Client: Which surface of the Bacillota single-stranded DNA-binding protein does this nanobody cover?

Target: MTNVVVLIGVIQKAYYDKQKDSYFVDLKLEKTIKNEAGTIEFETYKVKLWKGCYHDISSLSSFKPDLILGVKGRLEKDGEEVYVVAEKISFLGKNK

Starting nanobody: QVQLVESGGRLVQTGGSLRLSCAASGDTSSITLTGWFRQAPGKEREFVAAIFNSKGQTYYADSVAGRFTISRDNAKNTVALQMNSLKPEDTAIYYCAAVVVRDRDENYIYWGQGTQVTVSS

Predicted structure:
């Protein structure tokens, strides 16, 4: 049985949810439509973070807008809501 | 609550090296990220490099990657920027900045006063 999710997207918003006592980030992903008249579509995915990871993401976002984040994790349901639970985070971009 | 003081800026020749230092004082335990920005005359301030307080991971602007190295000193509360292969385009006032993350509010950024780096031809 396998439950693995990999996302690469732009950080849209990071926040704390008081009721769940949990940290989240919304990642915006770009879809590429490969047709002559296609438009670029976007999707947003909710990702649950551990506290230290949230602090790192939030702080670097304060220095640099439009950060690209890599996430490896799993899907979880909480009632009707579905979100990704992060297990590994990578800041993606030009680090050279 | 946090004060940052930069040092080490001076005049150097093209191709030369320079090390900047940023000393933090006050409530430094709340700092999540420390970094460097620079501003050349008539230009907007731009990000240079950052280092996380947690694991010491680093992040660099494309324009300085491979030439500059940010590091955290074991003496604590000090962050350094080693600048190698300097170019005239690196001439700027260099500012140290530190971020405090606030769980339910906007992050707060502390700024130093800046240190001048001039790279001559």
């Amino acid at each position: 049985m396998t439950n693995v999710v990999v996302l690469i997207g732009v950080i849209q918003k990071a926040y704390y949810d008081k009721q769940k006592d949990s940290y989240f980030v919304d990642l915006k992903l770009e879809k590429t439509i490969k047709n002559e008249a296609g438009t670029i579509e976007f999707e947003t995915y909710k990702v649950k973070l551990w506290k230290g990871c949230y602090h790192d993401i939030s702080s670097l976002s304060s220095f640099k807008p439009d950060l690209i984040l890599g996430v490896k994790g799993r899907l979880e349901k909480d009632g009707e809501e579905v979100y990704v639970v992060a297990e590994k985070i990578s800041f993606l971009g030009k680090n050279k | 609550q946090v004060q940052l003081v930069e040092s080490g800026g001076r005049l150097v020749q093209t191709g030369g090296s320079l090390r900047l230092s940023c000393a933090a004082s006050g409530d430094t335990s709340s700092i999540t990220l420390t970094g460097w920005f620079r501003q050349a005359p008539g230009k907007e301030r731009e990000f240079v490099a950052a280092i996380f307080n947690s694991k010491g991971q680093t992040y660099y602007a494309d324009s300085v990657a491979g030439r500059f190295t940010i590091s955290r000193d074991n003496a604590k509360n000090t962050v350094a920027l080693q600048m190698n292969s300097l170019k005239p385009e690196d001439t700027a006032i260099y500012y140290c900045a530190a971020v405090v993350v606030r769980d339910r509010d906007e992050n707060y950024i502390y700024w130093g006063q800046g240190t001048q780096v001039t790279v001559s031809s």

Consultant: Mainly a helical stretch from target His55 to Phe63, with neighboring strands and loops. Every structure and outcome here is computed, with no experimental check. Numbering runs sequentially along each chain, without an antibody scheme. Substitutions are all in the binder, and each mutant is compared with the parent, the best design so far.

Client: What's the effect of threonine 32 to serine, tyrosine 59 to aspartate and isoleucine 109 to serine?

Consultant: Negative, as predicted. In CDR2, Asp59 trades packing on target Leu60, Lys64 and Leu67 for a salt bridge with Lys64. The serines, in CDR1 and CDR3, hardly reach the helix. Lost packing probably outweighs the charge pair.

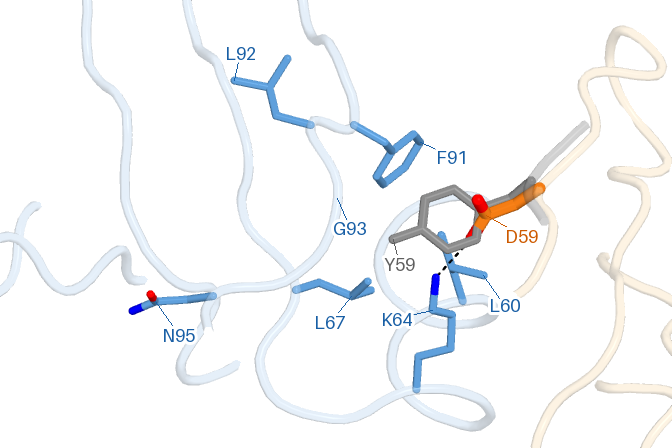
Tyrosine 59 to aspartate, old side chain gray and new orange, with target Leu60, Lys64 and Leu67 in blue. Dashes in these pictures mark polar contacts in a single prediction; the text goes by what most predictions agree on, which may be fewer bonds.

Client: Do valine 101 to tryptophan and aspartate 103 to glutamate compromise binding?

Consultant: Yes, in the prediction. In CDR3, Trp101 reaches target Tyr54 and hydrogen-bonds to His55 but leaves Ser59. Glu103 exchanges hydrogen bonds to target Tyr23 and His55 for a Lys51 salt bridge. Either could be responsible.

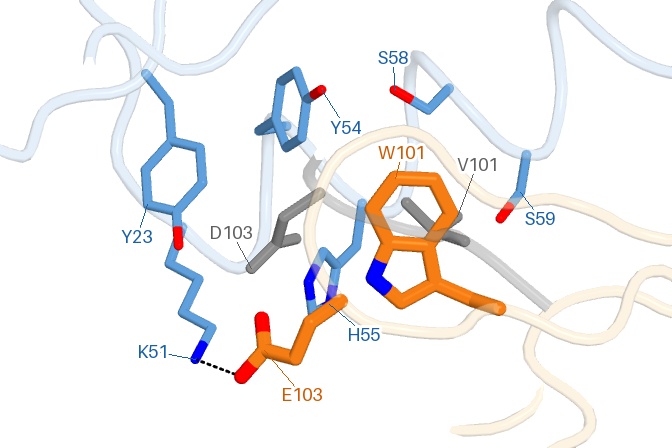
Valine 101 to tryptophan and aspartate 103 to glutamate, near target Tyr23, Lys51 and His55.

Client: Is affinity lost or gained with phenylalanine 52 to tyrosine, valine 99 to isoleucine and valine 101 to isoleucine?

Consultant: Predicted affinity drops. Tyr52, in CDR2, hydrogen-bonds to the target's Asp56 backbone but leaves Leu60 and Phe91. Both CDR3 isoleucines touch less of the helix despite being larger.

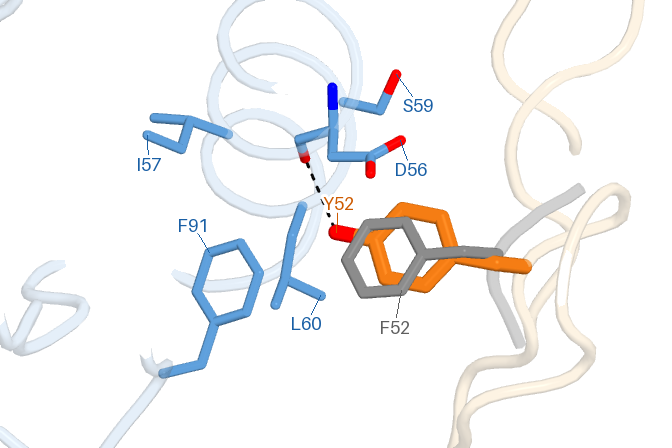
Phenylalanine 52 to tyrosine, near target Asp56, Leu60 and Phe91.

Client: Do phenylalanine 52 to tyrosine and tyrosine 59 to phenylalanine leave binding intact?

Consultant: Yes, predicted binding is essentially untouched. Tyr52 makes that backbone bond while keeping target Phe91, and Phe59 lies against Leu60 and Phe91. Both rings apparently still cover this hydrophobic patch.

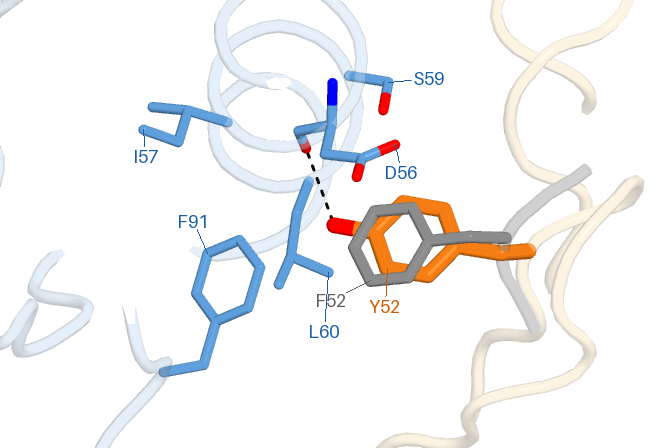
Phenylalanine 52 to tyrosine, beside target Asp56 and Phe91.

Client: What's the effect of phenylalanine 52 to lysine with tyrosine 59 to methionine?

Consultant: Strongly negative, as modelled. Lys52 forms a salt bridge with target Asp56 but abandons Leu60 and Phe91, while Met59 retains only Leu60. Flexible chains seem poor replacements for the two rings.

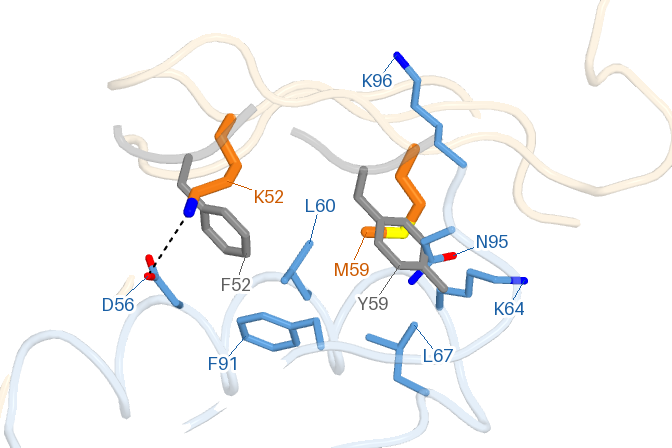
Phenylalanine 52 to lysine and tyrosine 59 to methionine, near target Asp56, Leu60 and Phe91.

Client: Do valine 99 to alanine and asparagine 107 to proline compromise binding?

Consultant: No, they're a predicted improvement, and this becomes the parent. Ala99 keeps target Ser59 and Phe63, while Pro107 packs on Ser58 and Ser62 where asparagine hydrogen-bonded. Binder Asp103 loses its hydrogen bonds, but Asp105 gains a backbone bond to target Tyr54. Proline may stiffen CDR3 usefully, though neither substitution is isolated.

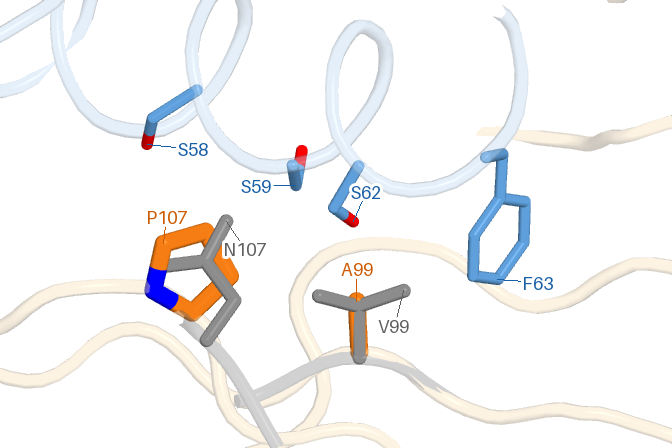
Valine 99 to alanine and asparagine 107 to proline, near target Ser58, Ser62 and Phe63.

Client: Is affinity lost or gained with tyrosine 59 to phenylalanine and proline 107 to tyrosine?

Consultant: It's predicted to fall. Phe59 keeps the same partners, but Tyr107 only grazes target Ser58, and binder Asp105 loses its backbone bond. That suggests the missing proline is the cause.

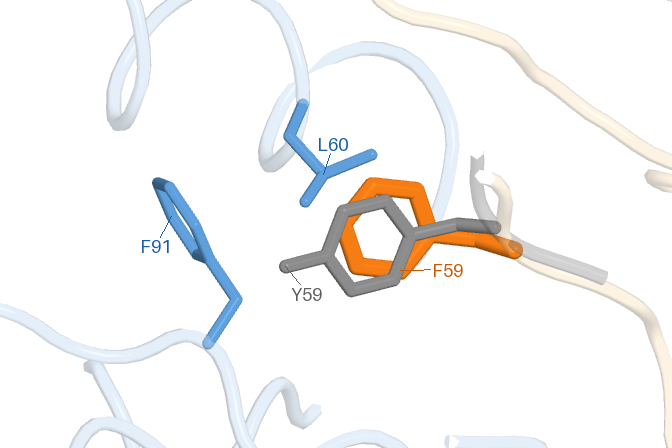
Tyrosine 59 to phenylalanine, with target Leu60 and Phe91.

Client: Do alanine 97 to glutamine and arginine 104 to methionine leave binding intact?

Consultant: No, predicted binding is badly impaired. In the parent's CDR3, Ala97 touches target Phe63, and Arg104 lies on Tyr16 and Tyr23 while pairing with Asp21. The mutant has no reliable placement, so contacts can't explain the loss.

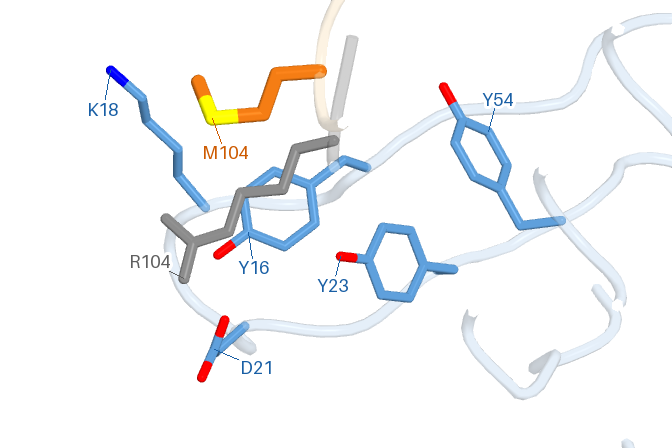
Arginine 104 to methionine, near target Tyr16, Asp21 and Tyr23.

Client: What's the effect of threonine 34 to asparagine, valine 101 to isoleucine and arginine 104 to histidine?

Consultant: Positive, as predicted, so all three carry forward. His104 gives up the salt bridge with target Asp21 but keeps both tyrosines, hydrogen-bonds to Tyr23 and makes a backbone bond to Tyr54. Ile101 holds target Tyr54 and His55, losing Ser59, and CDR1's Asn34 still just brushes Phe63. Histidine's polar ring plausibly suits the tyrosines, but the credit is shared.

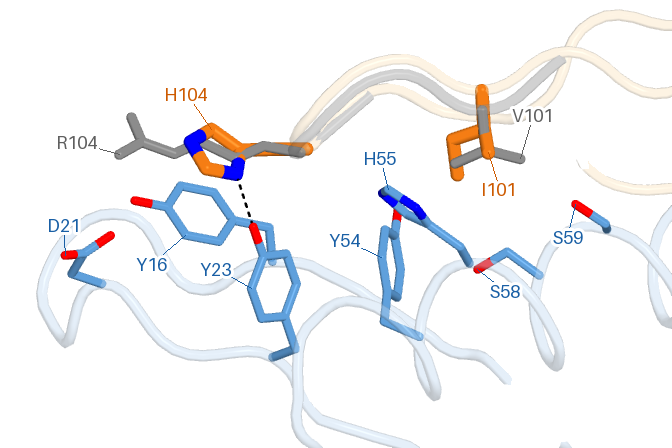
Arginine 104 to histidine and valine 101 to isoleucine, near target Tyr16, Tyr23 and Tyr54.

Client: Do asparagine 34 to glycine and tyrosine 59 to phenylalanine compromise binding?

Consultant: No, the prediction matches the parent, which stays. Position 34 remains marginal. Phe59 leaves target Lys64 and Leu67 but keeps Leu60 and Phe91, so the ring seems to matter more than the hydroxyl.

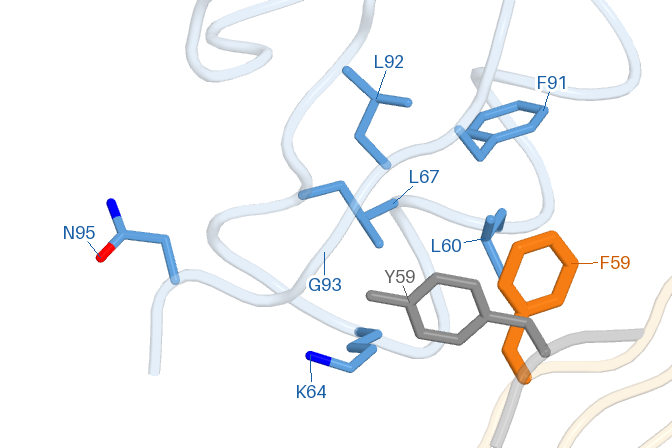
Tyrosine 59 to phenylalanine, near target Leu60, Lys64, Leu67 and Phe91.

Client: Is affinity lost or gained with phenylalanine 52 to tyrosine and isoleucine 109 to asparagine?

Consultant: The model predicts a loss. Tyr52 bonds to the target's Asp56 backbone but leaves Phe91. Asn109 hydrogen-bonds to target Ser62 instead of packing there, placing a polar group against Phe63, which may be costly.

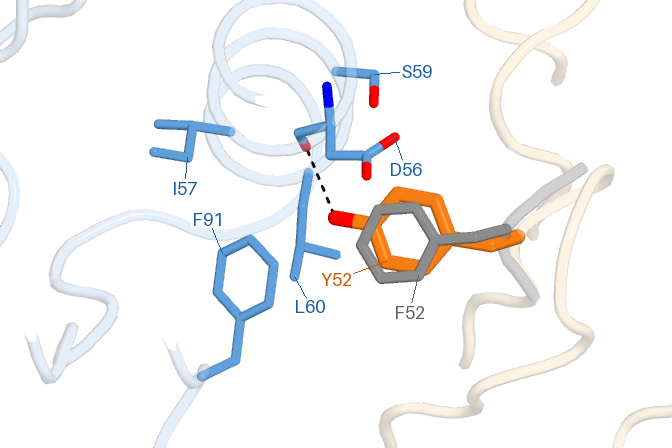
Phenylalanine 52 to tyrosine, with target Asp56, Leu60 and Phe91.

Client: Do histidine 104 to glycine and isoleucine 109 to phenylalanine leave binding intact?

Consultant: No, they severely impair predicted binding, and the modelled position is unreliable. Glycine removes the ring lying on target Tyr16 and Tyr23, and phenylalanine might crowd Ser62 and Phe63, but both explanations are conjecture.

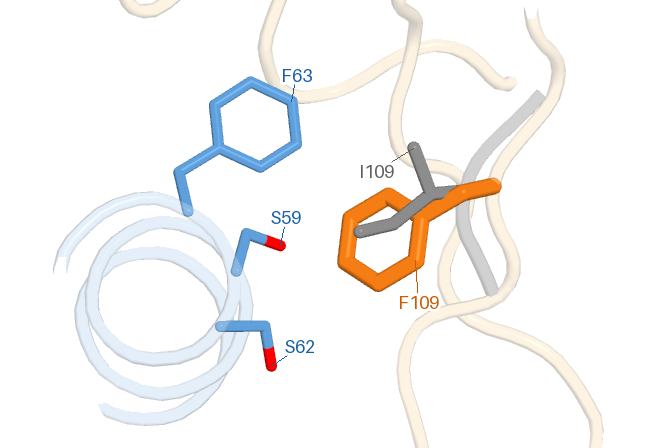
Isoleucine 109 to phenylalanine, near target Ser62 and Phe63.

Client: What's the effect of serine 54 to isoleucine and alanine 97 to glycine?

Consultant: Negative, by prediction. CDR2's Ser54 only skims target Asp56, and isoleucine finds no stable partner. Gly97 nearly loses target Phe63, suggesting that even alanine's methyl group contributes.

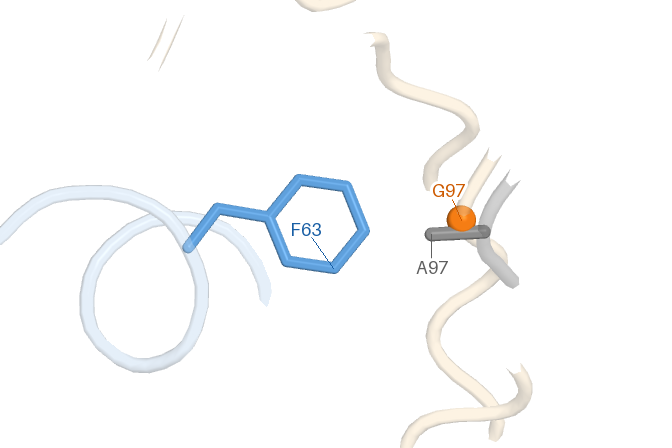
Alanine 97 to glycine, beside target Phe63.

Client: Do glycine 35 to valine, alanine 50 to methionine and isoleucine 101 to asparagine compromise binding?

Consultant: Yes, heavily, in the model. CDR1's Val35 now presses on target Phe63, while CDR2's Met50 shifts from it to Leu60 and Lys64. Binder Phe47 loses Phe63 and Tyr59 loses those other two, which suggests crowding. Asn101 trades target Tyr54 for hydrogen bonds to Ser58 and Ser59.

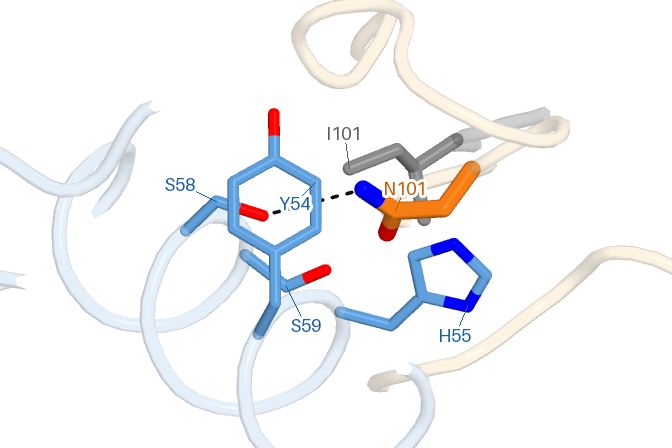
Isoleucine 101 to asparagine, near target Tyr54, Ser58 and Ser59.

Client: Is affinity lost or gained with tyrosine 59 to phenylalanine, isoleucine 101 to valine and proline 107 to aspartate?

Consultant: Predicted affinity falls sharply. Asp107 replaces packing on target Ser58 and Ser62 with a hydrogen bond to Ser59. Val101 loses target Tyr54, and binder Asp103 and His104 lose their backbone bonds. Phe59 is tolerated elsewhere, so a disturbed CDR3 is the likelier cause.

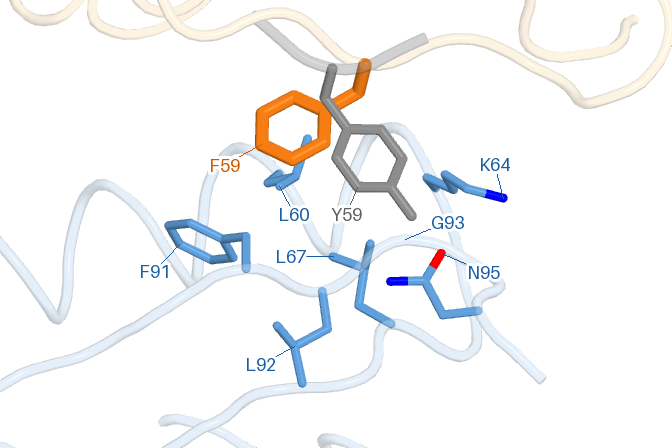
Tyrosine 59 to phenylalanine, near target Leu60, Leu67 and Phe91.

Client: Do isoleucine 101 to leucine, histidine 104 to tyrosine and aspartate 105 to phenylalanine leave binding intact?

Consultant: No, a large loss is predicted. Leu101 leaves target Tyr54, Tyr104 swings from Tyr16 toward Lys51 and His55, and Phe105 loses the backbone bond to Tyr54. Binder Asp103 also loses its salt bridge with target Lys51. The larger rings may distort the loop.

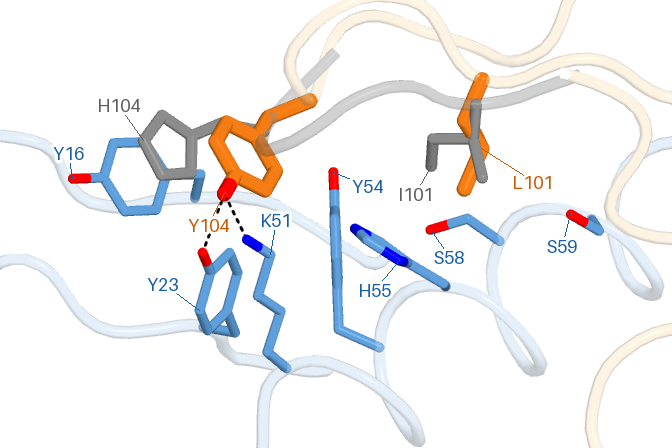
Histidine 104 to tyrosine and isoleucine 101 to leucine, near target Tyr16, Lys51 and Tyr54.

Client: What's the effect of aspartate 103 to glycine, tyrosine 108 to threonine and isoleucine 109 to valine?

Consultant: Neutral, as computed, so the parent stays. Gly103 keeps the backbone bond to target His55 without the Lys51 salt bridge, which therefore looks dispensable. Position 108 has no lasting contact either way, and Val109 leaves target Ser62 but holds Phe63.

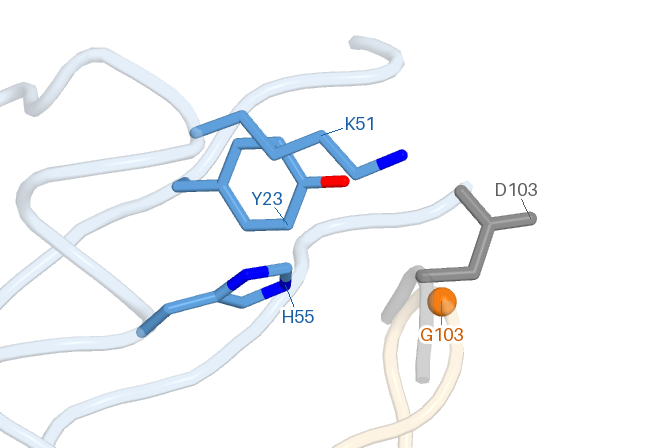
Aspartate 103 to glycine, near target Lys51 and His55.

Client: Do tyrosine 59 to serine, isoleucine 101 to valine and aspartate 103 to serine compromise binding?

Consultant: Yes, predicted binding weakens. Ser59 offers a hydrogen bond to target Lys64 in place of broad ring packing, and Val101 loses Tyr54. Ser103 keeps the backbone bond, as glycine does, so lost packing is the likelier cause.

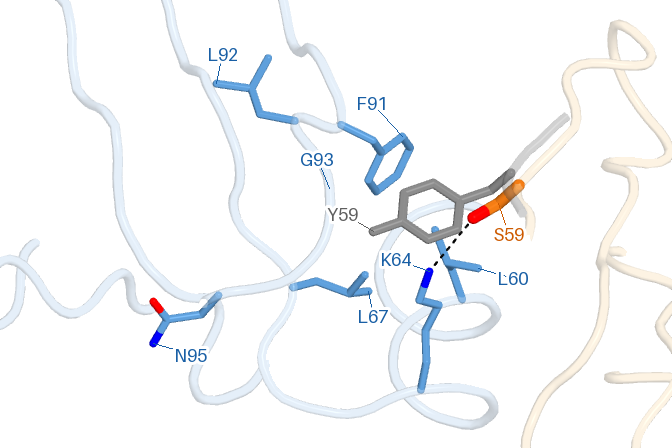
Tyrosine 59 to serine, near target Leu60, Lys64 and Phe91.

Client: Is affinity lost or gained with threonine 32 to lysine, leucine 33 to alanine and aspartate 103 to glycine?

Consultant: A steep loss is predicted. Lys32 leaves target His55 and scarcely meets Ser59, while Ala33 drops Ser59 and Leu60. Binder Gly103 and His104 lose contacts too. Since Gly103 is tolerated elsewhere, the CDR1 substitutions probably loosen the hold on the helix.

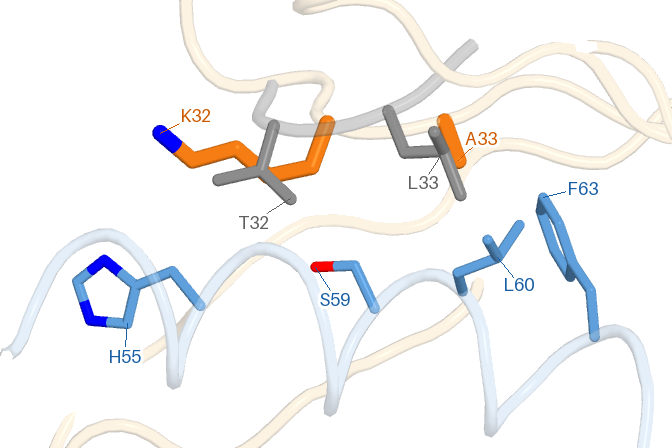
Threonine 32 to lysine and leucine 33 to alanine, near target His55, Ser59 and Leu60.

Client: Which design comes out best?

Consultant: The parent carrying Asn34, Ala99, Ile101, His104 and Pro107. It's predicted to bind better than the start, with moderate confidence in the interface.

Final nanobody: QVQLVESGGRLVQTGGSLRLSCAASGDTSSITLNGWFRQAPGKEREFVAAIFNSKGQTYYADSVAGRFTISRDNAKNTVALQMNSLKPEDTAIYYCAAAVIRDHDEPYIYWGQGTQVTVSS

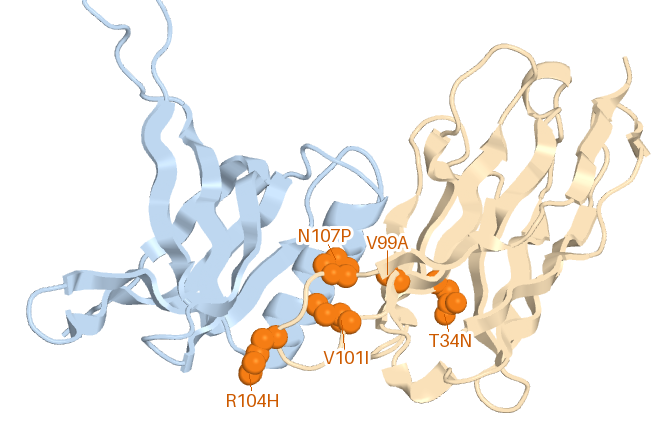
The final complex, target pale blue and binder pale orange, with side chains that differ from the start as orange spheres.

Client: What does this target want from a binder?

Consultant: The predictions favor close packing, though grouped substitutions leave individual roles uncertain. Around target Phe63, they favor binder Leu33, Phe37 and Phe47, small residues at 35, 50, 97 and 99, and isoleucine or valine at 109. Target Leu60 and Phe91 suit aromatic rings at binder 52 and 59. Along the helix, binder Thr32, Ile101 and Pro107 fit well, with backbone bonds from 103 to 105 and His104 against target Tyr16 and Tyr23. The predictions disfavor adding bulk around target Phe63, replacing binder Pro107, and trading hydrophobic packing for a lone salt bridge or hydrogen bond.